Interviewer: A lysine flanked by two methionines, the classic biotin attachment motif, marks our target, a biotin/lipoyl attachment domain-containing protein from Bacillota.

The target sequence is: MAGDAVTAPMPGNILKVNVTAGQAVKEGDVLVVLEAMKMENEILAPKACTVKQVLVSKGSTVDTGATLVVLG

The starting nanobody, numbered sequentially rather than by an antibody scheme, is: QVQLVESGGGLVQPGGSLRLSCAASGSFDSIQSMGWYRQAPGEQRESVASMNSRGRANYADSVKGRFTISRDNAKNTVALQMNSLKPEDTAVYYCHAMVWGRGRYDDYWGQGTQVTVSS

The predicted pose of the binder on its target:
Amino acid sequence: MAGDAVTAPMPGNILKVNVTAGQAVKEGDVLVVLEAMKMENEILAPKACTVKQVLVSKGSTVDTGATLVVLG
Amino acid sequence: QVQLVESGGGLVQPGGSLRLSCAASGSFDSIQSMGWYRQAPGEQRESVASMNSRGRANYADSVKGRFTISRDNAKNTVALQMNSLKPEDTAVYYCHAMVWGRGRYDDYWGQGTQVTVSS
Repeated sequence: MAGDAVTAPMPGNILKVNVTAGQAVKEGDVLVVLEAMKMENEILAPKACTVKQVLVSKGSTVDTGATLVVLG
Repeated sequence: QVQLVESGGGLVQPGGSLRLSCAASGSFDSIQSMGWYRQAPGEQRESVASMNSRGRANYADSVKGRFTISRDNAKNTVALQMNSLKPEDTAVYYCHAMVWGRGRYDDYWGQGTQVTVSS
């Protein structure tokens, strides 16, 4: 699947997934919420685009570099 | 690459105030969040405050009402106004940023600035 991979910048747990495949998003929209170091980290859309793929769900545990969402 | 440079730490009496500042520089497309963490000797690093690019601020319960985070997105700076300081606030304070560039998010840390609250 072509597109920009939005990856986890640190290990953590996914608290929320705010998007689905096919969804249009704008710069600053929350894609997922990652809990790391006892703080919620909102992972935001870096630009207006379409979500191509969602690779995580609420409750997922991810390592640094794990792909969370693919944007198109 | 991104560099974060903190300033404003020091020694202060209980009840006093300090203002920390952090400037981001380097090669990046945007900074999605900036914030502050702290670590006391023998302790785990803990979050203090953060602010995302939309202006949403989060605070640790232990600092709510005493600390205020602010960002200047045009200058890529974040500041932490620390009022009513307590000995328990003594720690090395680290600037942290989550940065978009080259098709991914990465996190960056400053070198840290010492804050000591002592009578």

Designer: All structures and binding effects here are computed, so experiments might show something different.

Interviewer: What does Y105K/D106T do in the nanobody's CDR3?

Designer: It ranks lower than the start, our baseline. Tyr105 lies against target Val6 and Ile43 and hydrogen-bonds to the Leu44 backbone, while Asp106 only grazes target Pro9. The mutant has no reliable placement, possibly because it loses the ring's packing.

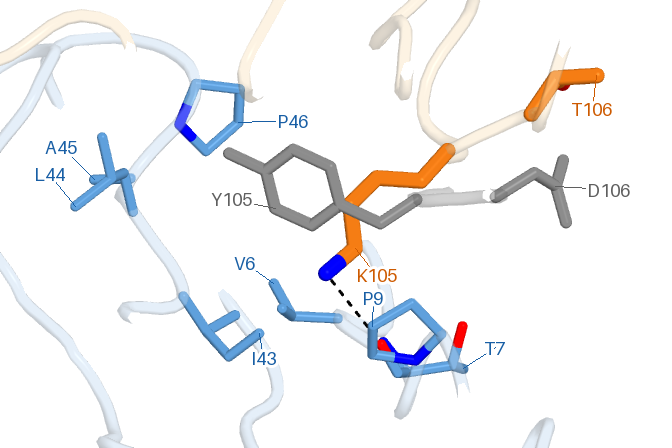
Y105K/D106T near target Val6, Pro9, Ile43 and Leu44, with old side chains gray, new ones orange and target residues blue. Here and below, any dashes link polar atoms that lie close in one sampled model; some don't hold up in repeat predictions, and the text doesn't count them.

Interviewer: And Y105T alone?

Designer: Computed binding goes down, again with an uncertain pose. Threonine presumably cannot span the surface that tyrosine covers in this design.

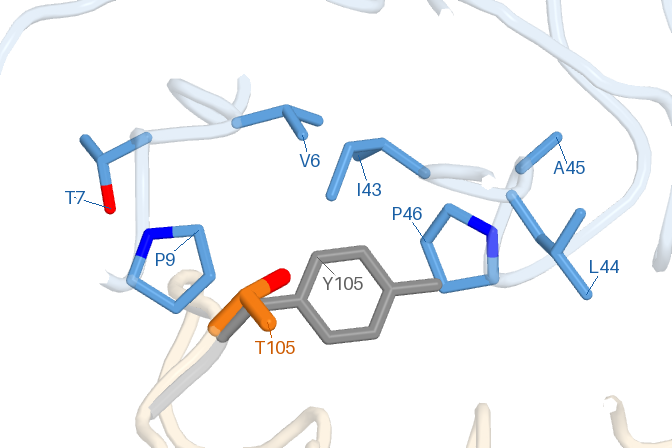
Y105T beside target Val6, Ile43 and Leu44.

Interviewer: What about R56K/H96G, in CDR2 and CDR3?

Designer: The ranking is essentially unchanged, so the baseline stays. Arg56 forms a salt bridge with target Glu42, and His96 brushes target Met10. Lysine keeps the charge, but the new contacts are too uncertain to describe.

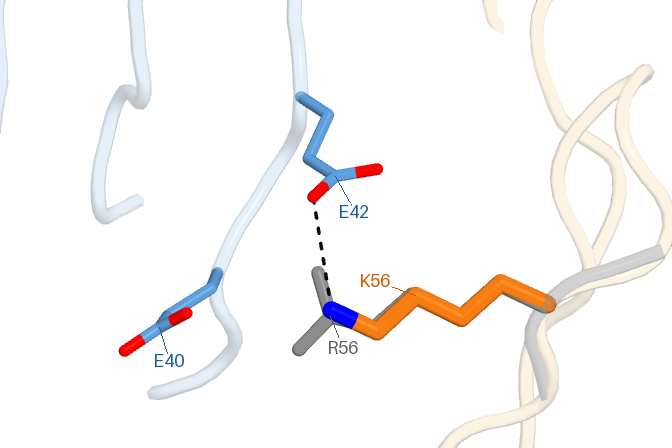
R56K near target Glu40 and Glu42.

Interviewer: How does M98Y/Y105T fare in CDR3?

Designer: It ranks far higher and becomes the baseline. The pose shifts. Where Met98 touched target Pro9 and Ile43, Tyr98 rests against Thr7 and Pro9 and hydrogen-bonds to the Thr7 backbone. The binder's Thr105 trades tyrosine's contacts for backbone pairing with target Ala5 and several hydrogen bonds to Thr7.

Threonine suits an extended strand and holds its hydroxyl near the backbone. Since Y105T alone is unfavorable, this arrangement seems to depend on the binder's Tyr98.

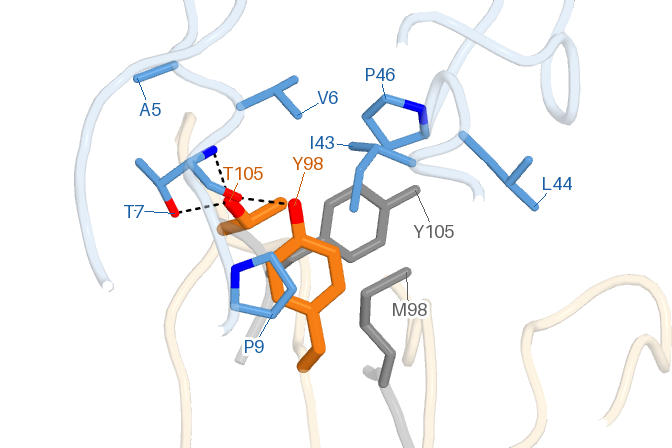
M98Y/Y105T with target Ala5, Thr7, Pro9 and Ile43.

Interviewer: What happens with D107Y, further along CDR3?

Designer: It is computed to be unfavorable. Either side chain touches target Pro9. The binder's Tyr98 shifts its packing from target Thr7 to Ile43, and framework Tyr37 gains target Met37. The extra bulk may disturb its neighbors.

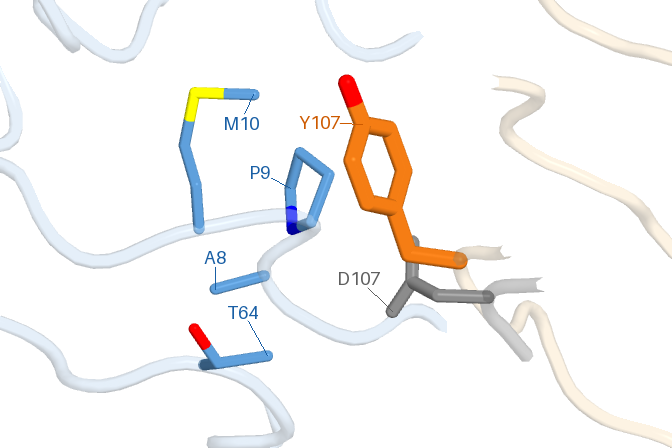
D107Y near target Pro9 and Met10.

Interviewer: And Q32A/T105Y, in CDR1 and CDR3?

Designer: Computed binding falls sharply. Gln32's contact with target Pro46 and Thr105's bonds to the target strand give way to an unresolved pose. Either mutation could be responsible.

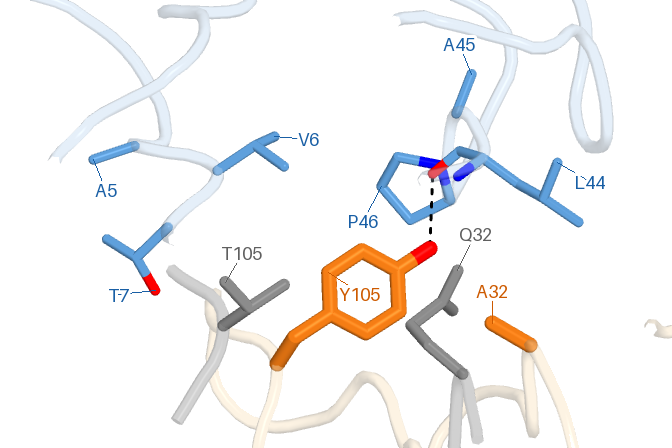
Q32A/T105Y with target Ala5, Thr7 and Pro46.

Interviewer: How about S30A/R56K, in CDR1 and CDR2?

Designer: That design is far inferior by the score. Ala30 loses serine's faint touch on target Pro46, while Lys56 keeps the salt bridge to target Glu42. Elsewhere, Tyr98 stops packing against target Thr7, and Tyr37 reaches target Met10. These small changes don't explain the drop.

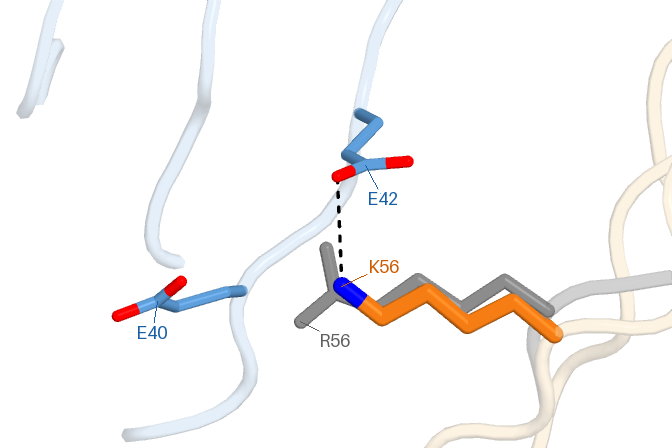
R56K beside target Glu40 and Glu42.

Interviewer: What comes of R56G/W100N, in CDR2 and CDR3?

Designer: It is predicted to weaken binding greatly. Glycine cannot form the salt bridge to target Glu42, and asparagine lacks the broad ring that Trp100 lays across target Asp4, Pro46 and Lys47. Both losses may matter, though no dependable pose emerges.

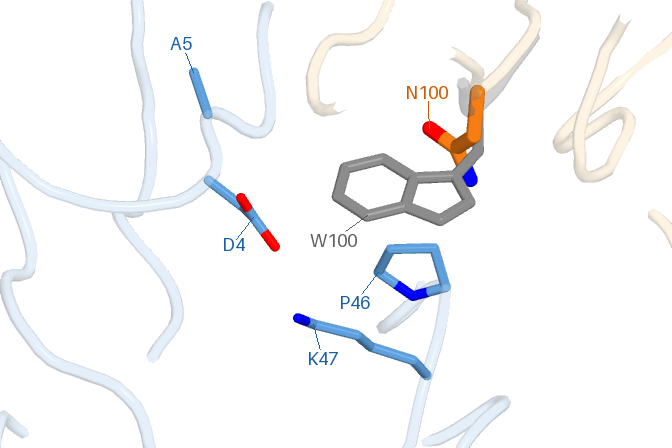
W100N laid onto the baseline pose, near target Asp4, Pro46 and Lys47.

Interviewer: And N58G/T105Y, in the same loops?

Designer: It ranks far lower, with no settled placement. Asn58 normally contacts target Met39 and hydrogen-bonds to the Glu40 backbone. Replacing it along with the binder's Thr105 plausibly disrupts hydrogen bonding on two target strands.

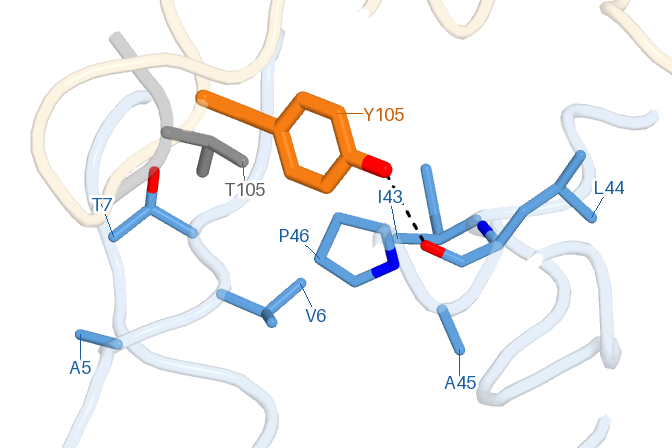
T105Y near target Ala5, Thr7 and Leu44.

Interviewer: What does N52K/Y59T do within CDR2?

Designer: Computed binding goes up, and both mutations join the baseline. Asn52 touched target Leu44, whereas the longer Lys52 also lies along target Glu42 and bonds to its backbone. Position 59 only skims target Met39 either way.

Framework Tyr37 gains target Met10 and Met37, and framework Ser47 swaps packing against Met37 for a bond to its backbone. The binder's Arg54 and Arg56 lose some packing. Neither mutation can take sole credit.

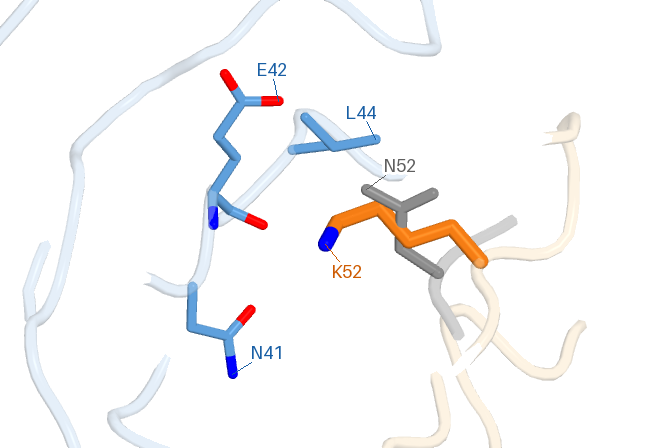
N52K with target Asn41, Glu42 and Leu44.

Interviewer: How does G103I/R104H compare, in CDR3?

Designer: It is computed to be strongly unfavorable. Gly103 pairs its backbone with target Ala5, which the binder's Arg104 also touches. The mutant's pose is uncertain, but branched isoleucine might resist a loop shape that glycine allows.

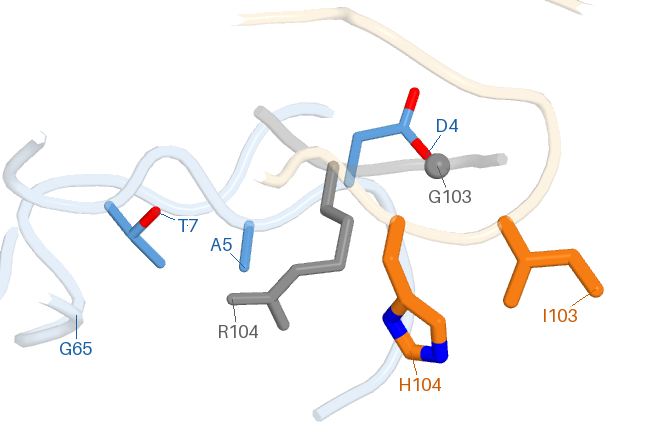
G103I/R104H near target Asp4, Ala5 and Thr7.

Interviewer: And Y98W/T105S?

Designer: It ranks much lower and cannot be placed reliably. Tyr98 and Thr105 both hydrogen-bond to target Thr7. Tryptophan adds bulk and lacks the hydroxyl, while serine lacks threonine's methyl group, so either could spoil a close fit.

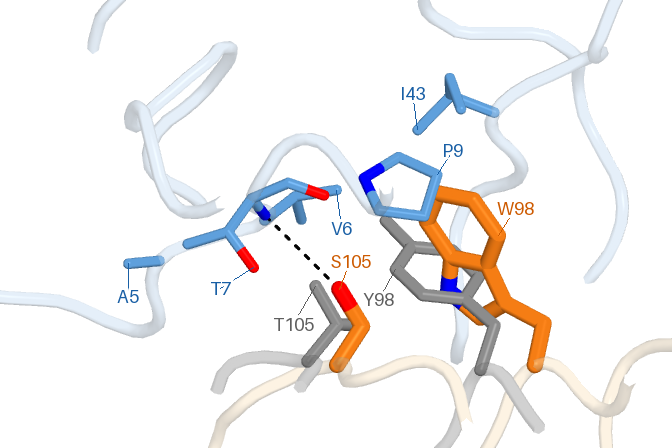
Y98W/T105S with target Ala5, Thr7, Pro9 and Ile43.

Interviewer: What about K52Y/W100L?

Designer: Predicted binding weakens greatly. The design replaces the flexible lysine along target Glu42 and Leu44 and shrinks the side chain covering Asp4, Pro46 and Lys47. Its pose is unresolved, and the two effects can't be separated.

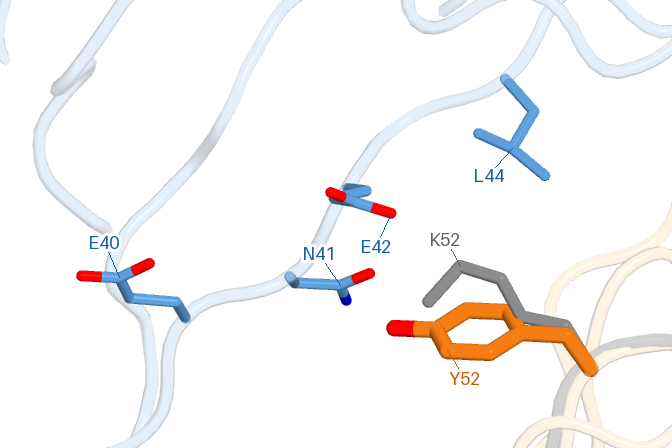
K52Y laid onto the baseline pose, near target Glu42 and Leu44.

Interviewer: What happens with D107A?

Designer: Computed binding rises sharply, making this the baseline. Alanine keeps aspartate's contact with target Pro9, and the binder's His96 now nestles against that proline too. Removing a charge beside a nonpolar ring probably helps, and the tyrosine result suggests that the replacement should also be small.

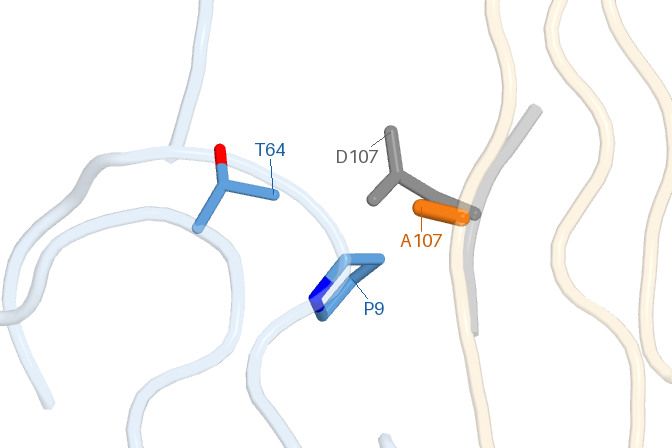
D107A near target Pro9 and Thr64.

Interviewer: And S33L/T105Y, in CDR1 and CDR3?

Designer: By the score, it is far inferior. Ser33 has no stable contact, and Leu33 scarcely reaches target Asn41. Tyr105 gains target Leu44 and Pro46 but loses the Ala5 pairing and much of the bonding to Thr7. The binder's Ser47 and Asn58 also lose bonds to the target backbone, so the new contacts apparently don't compensate.

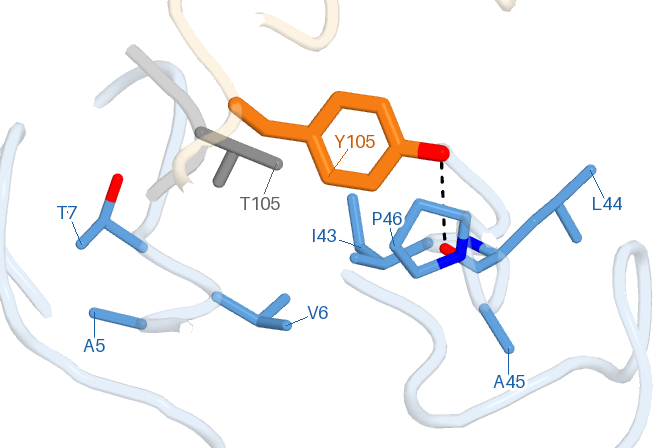
T105Y with target Ala5, Thr7, Leu44 and Pro46.

Interviewer: How does H96V fare in CDR3?

Designer: It ranks far lower. His96 hydrogen-bonds to the backbone of target Pro9 and sits against Pro9 and Met10. Valine holds no lasting contact, presumably because it is shorter and its side chain cannot hydrogen-bond.

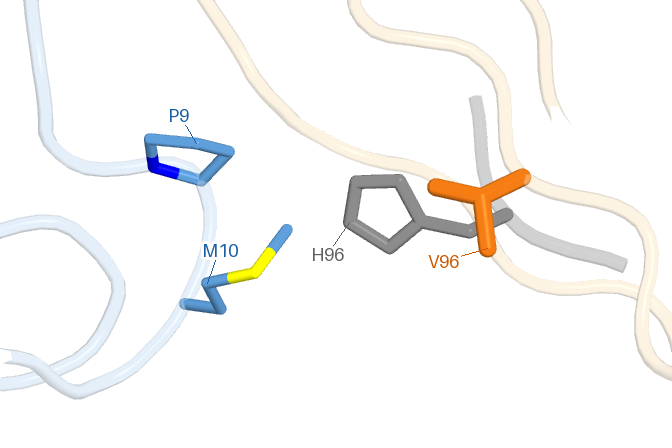
H96V beside target Pro9 and Met10.

Interviewer: What does K52N/T105Y do?

Designer: Computed binding drops steeply. Asn52 only grazes target Glu42 and Leu44, where lysine packed. Tyr105 keeps its backbone bonds to target Ala5 and Thr7 and adds contacts with Val6, Leu44 and Pro46, but threonine's side-chain bonds disappear. Framework Glu46 also loses its salt bridge to target Lys38.

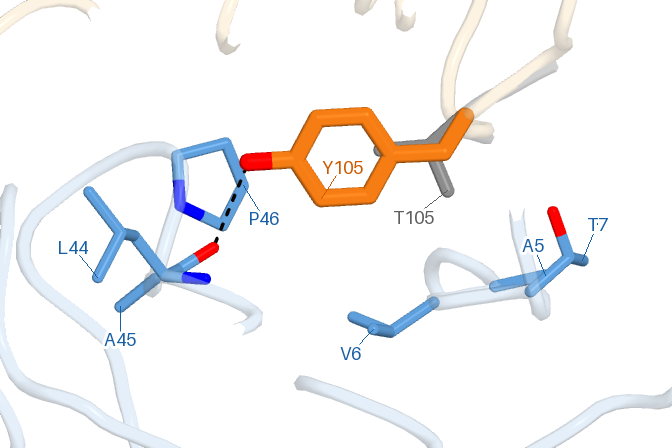
T105Y near target Ala5, Val6, Thr7 and Pro46.

Interviewer: And K52N alone?

Designer: It ranks about level, so the baseline keeps Lys52. Asparagine retains the packing against target Leu44 and gives up Glu42 at little apparent cost. That points to T105Y as the cause of the preceding drop.

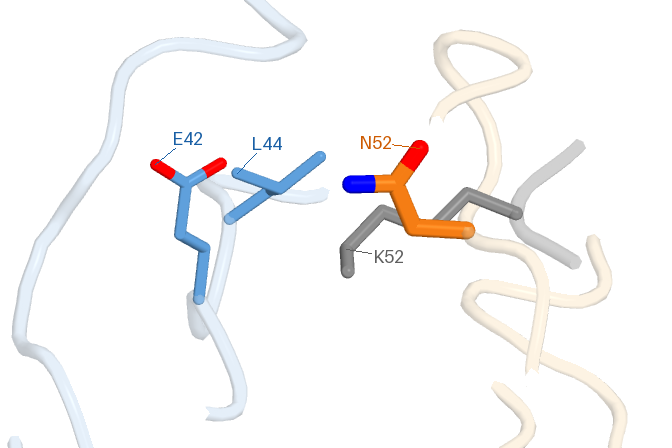
K52N beside target Glu42 and Leu44.

Interviewer: Which design is best overall?

Designer: N52K/Y59T/M98Y/Y105T/D107A ranks far higher than the start and has a confidently predicted interface.

Its sequence is: QVQLVESGGGLVQPGGSLRLSCAASGSFDSIQSMGWYRQAPGEQRESVASMKSRGRANTADSVKGRFTISRDNAKNTVALQMNSLKPEDTAVYYCHAYVWGRGRTDAYWGQGTQVTVSS

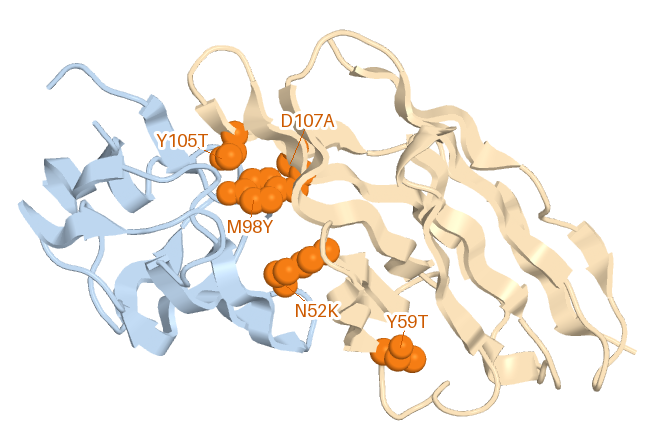
The final complex, with the target pale blue, the binder pale orange and side chains that differ from the start as orange spheres.

Interviewer: What does this target want from a binder?

Designer: The predictions favor a CDR3 that hydrogen-bonds along the target strand at Ala5 and Thr7, using the binder's Gly103, Thr105 and Tyr98. Around target Pro9, they favor histidine at binder position 96 and a small, uncharged residue at 107.

In the modelled complex, Trp100 supplies a broad ring over target Asp4, Pro46 and Lys47. The binder's Asn58 and framework Tyr37, Glu46, Ser47 and Trp109 surround the target's Met37, Lys38 and Met39, pairing the lysine with an acid. Binder position 52 accepts lysine or asparagine.

The predictions argue against tyrosine at 107, valine at 96 and, once Tyr98 is present, tyrosine at 105, where threonine's short-range hydrogen bonds appear to be worth more than a ring's packing.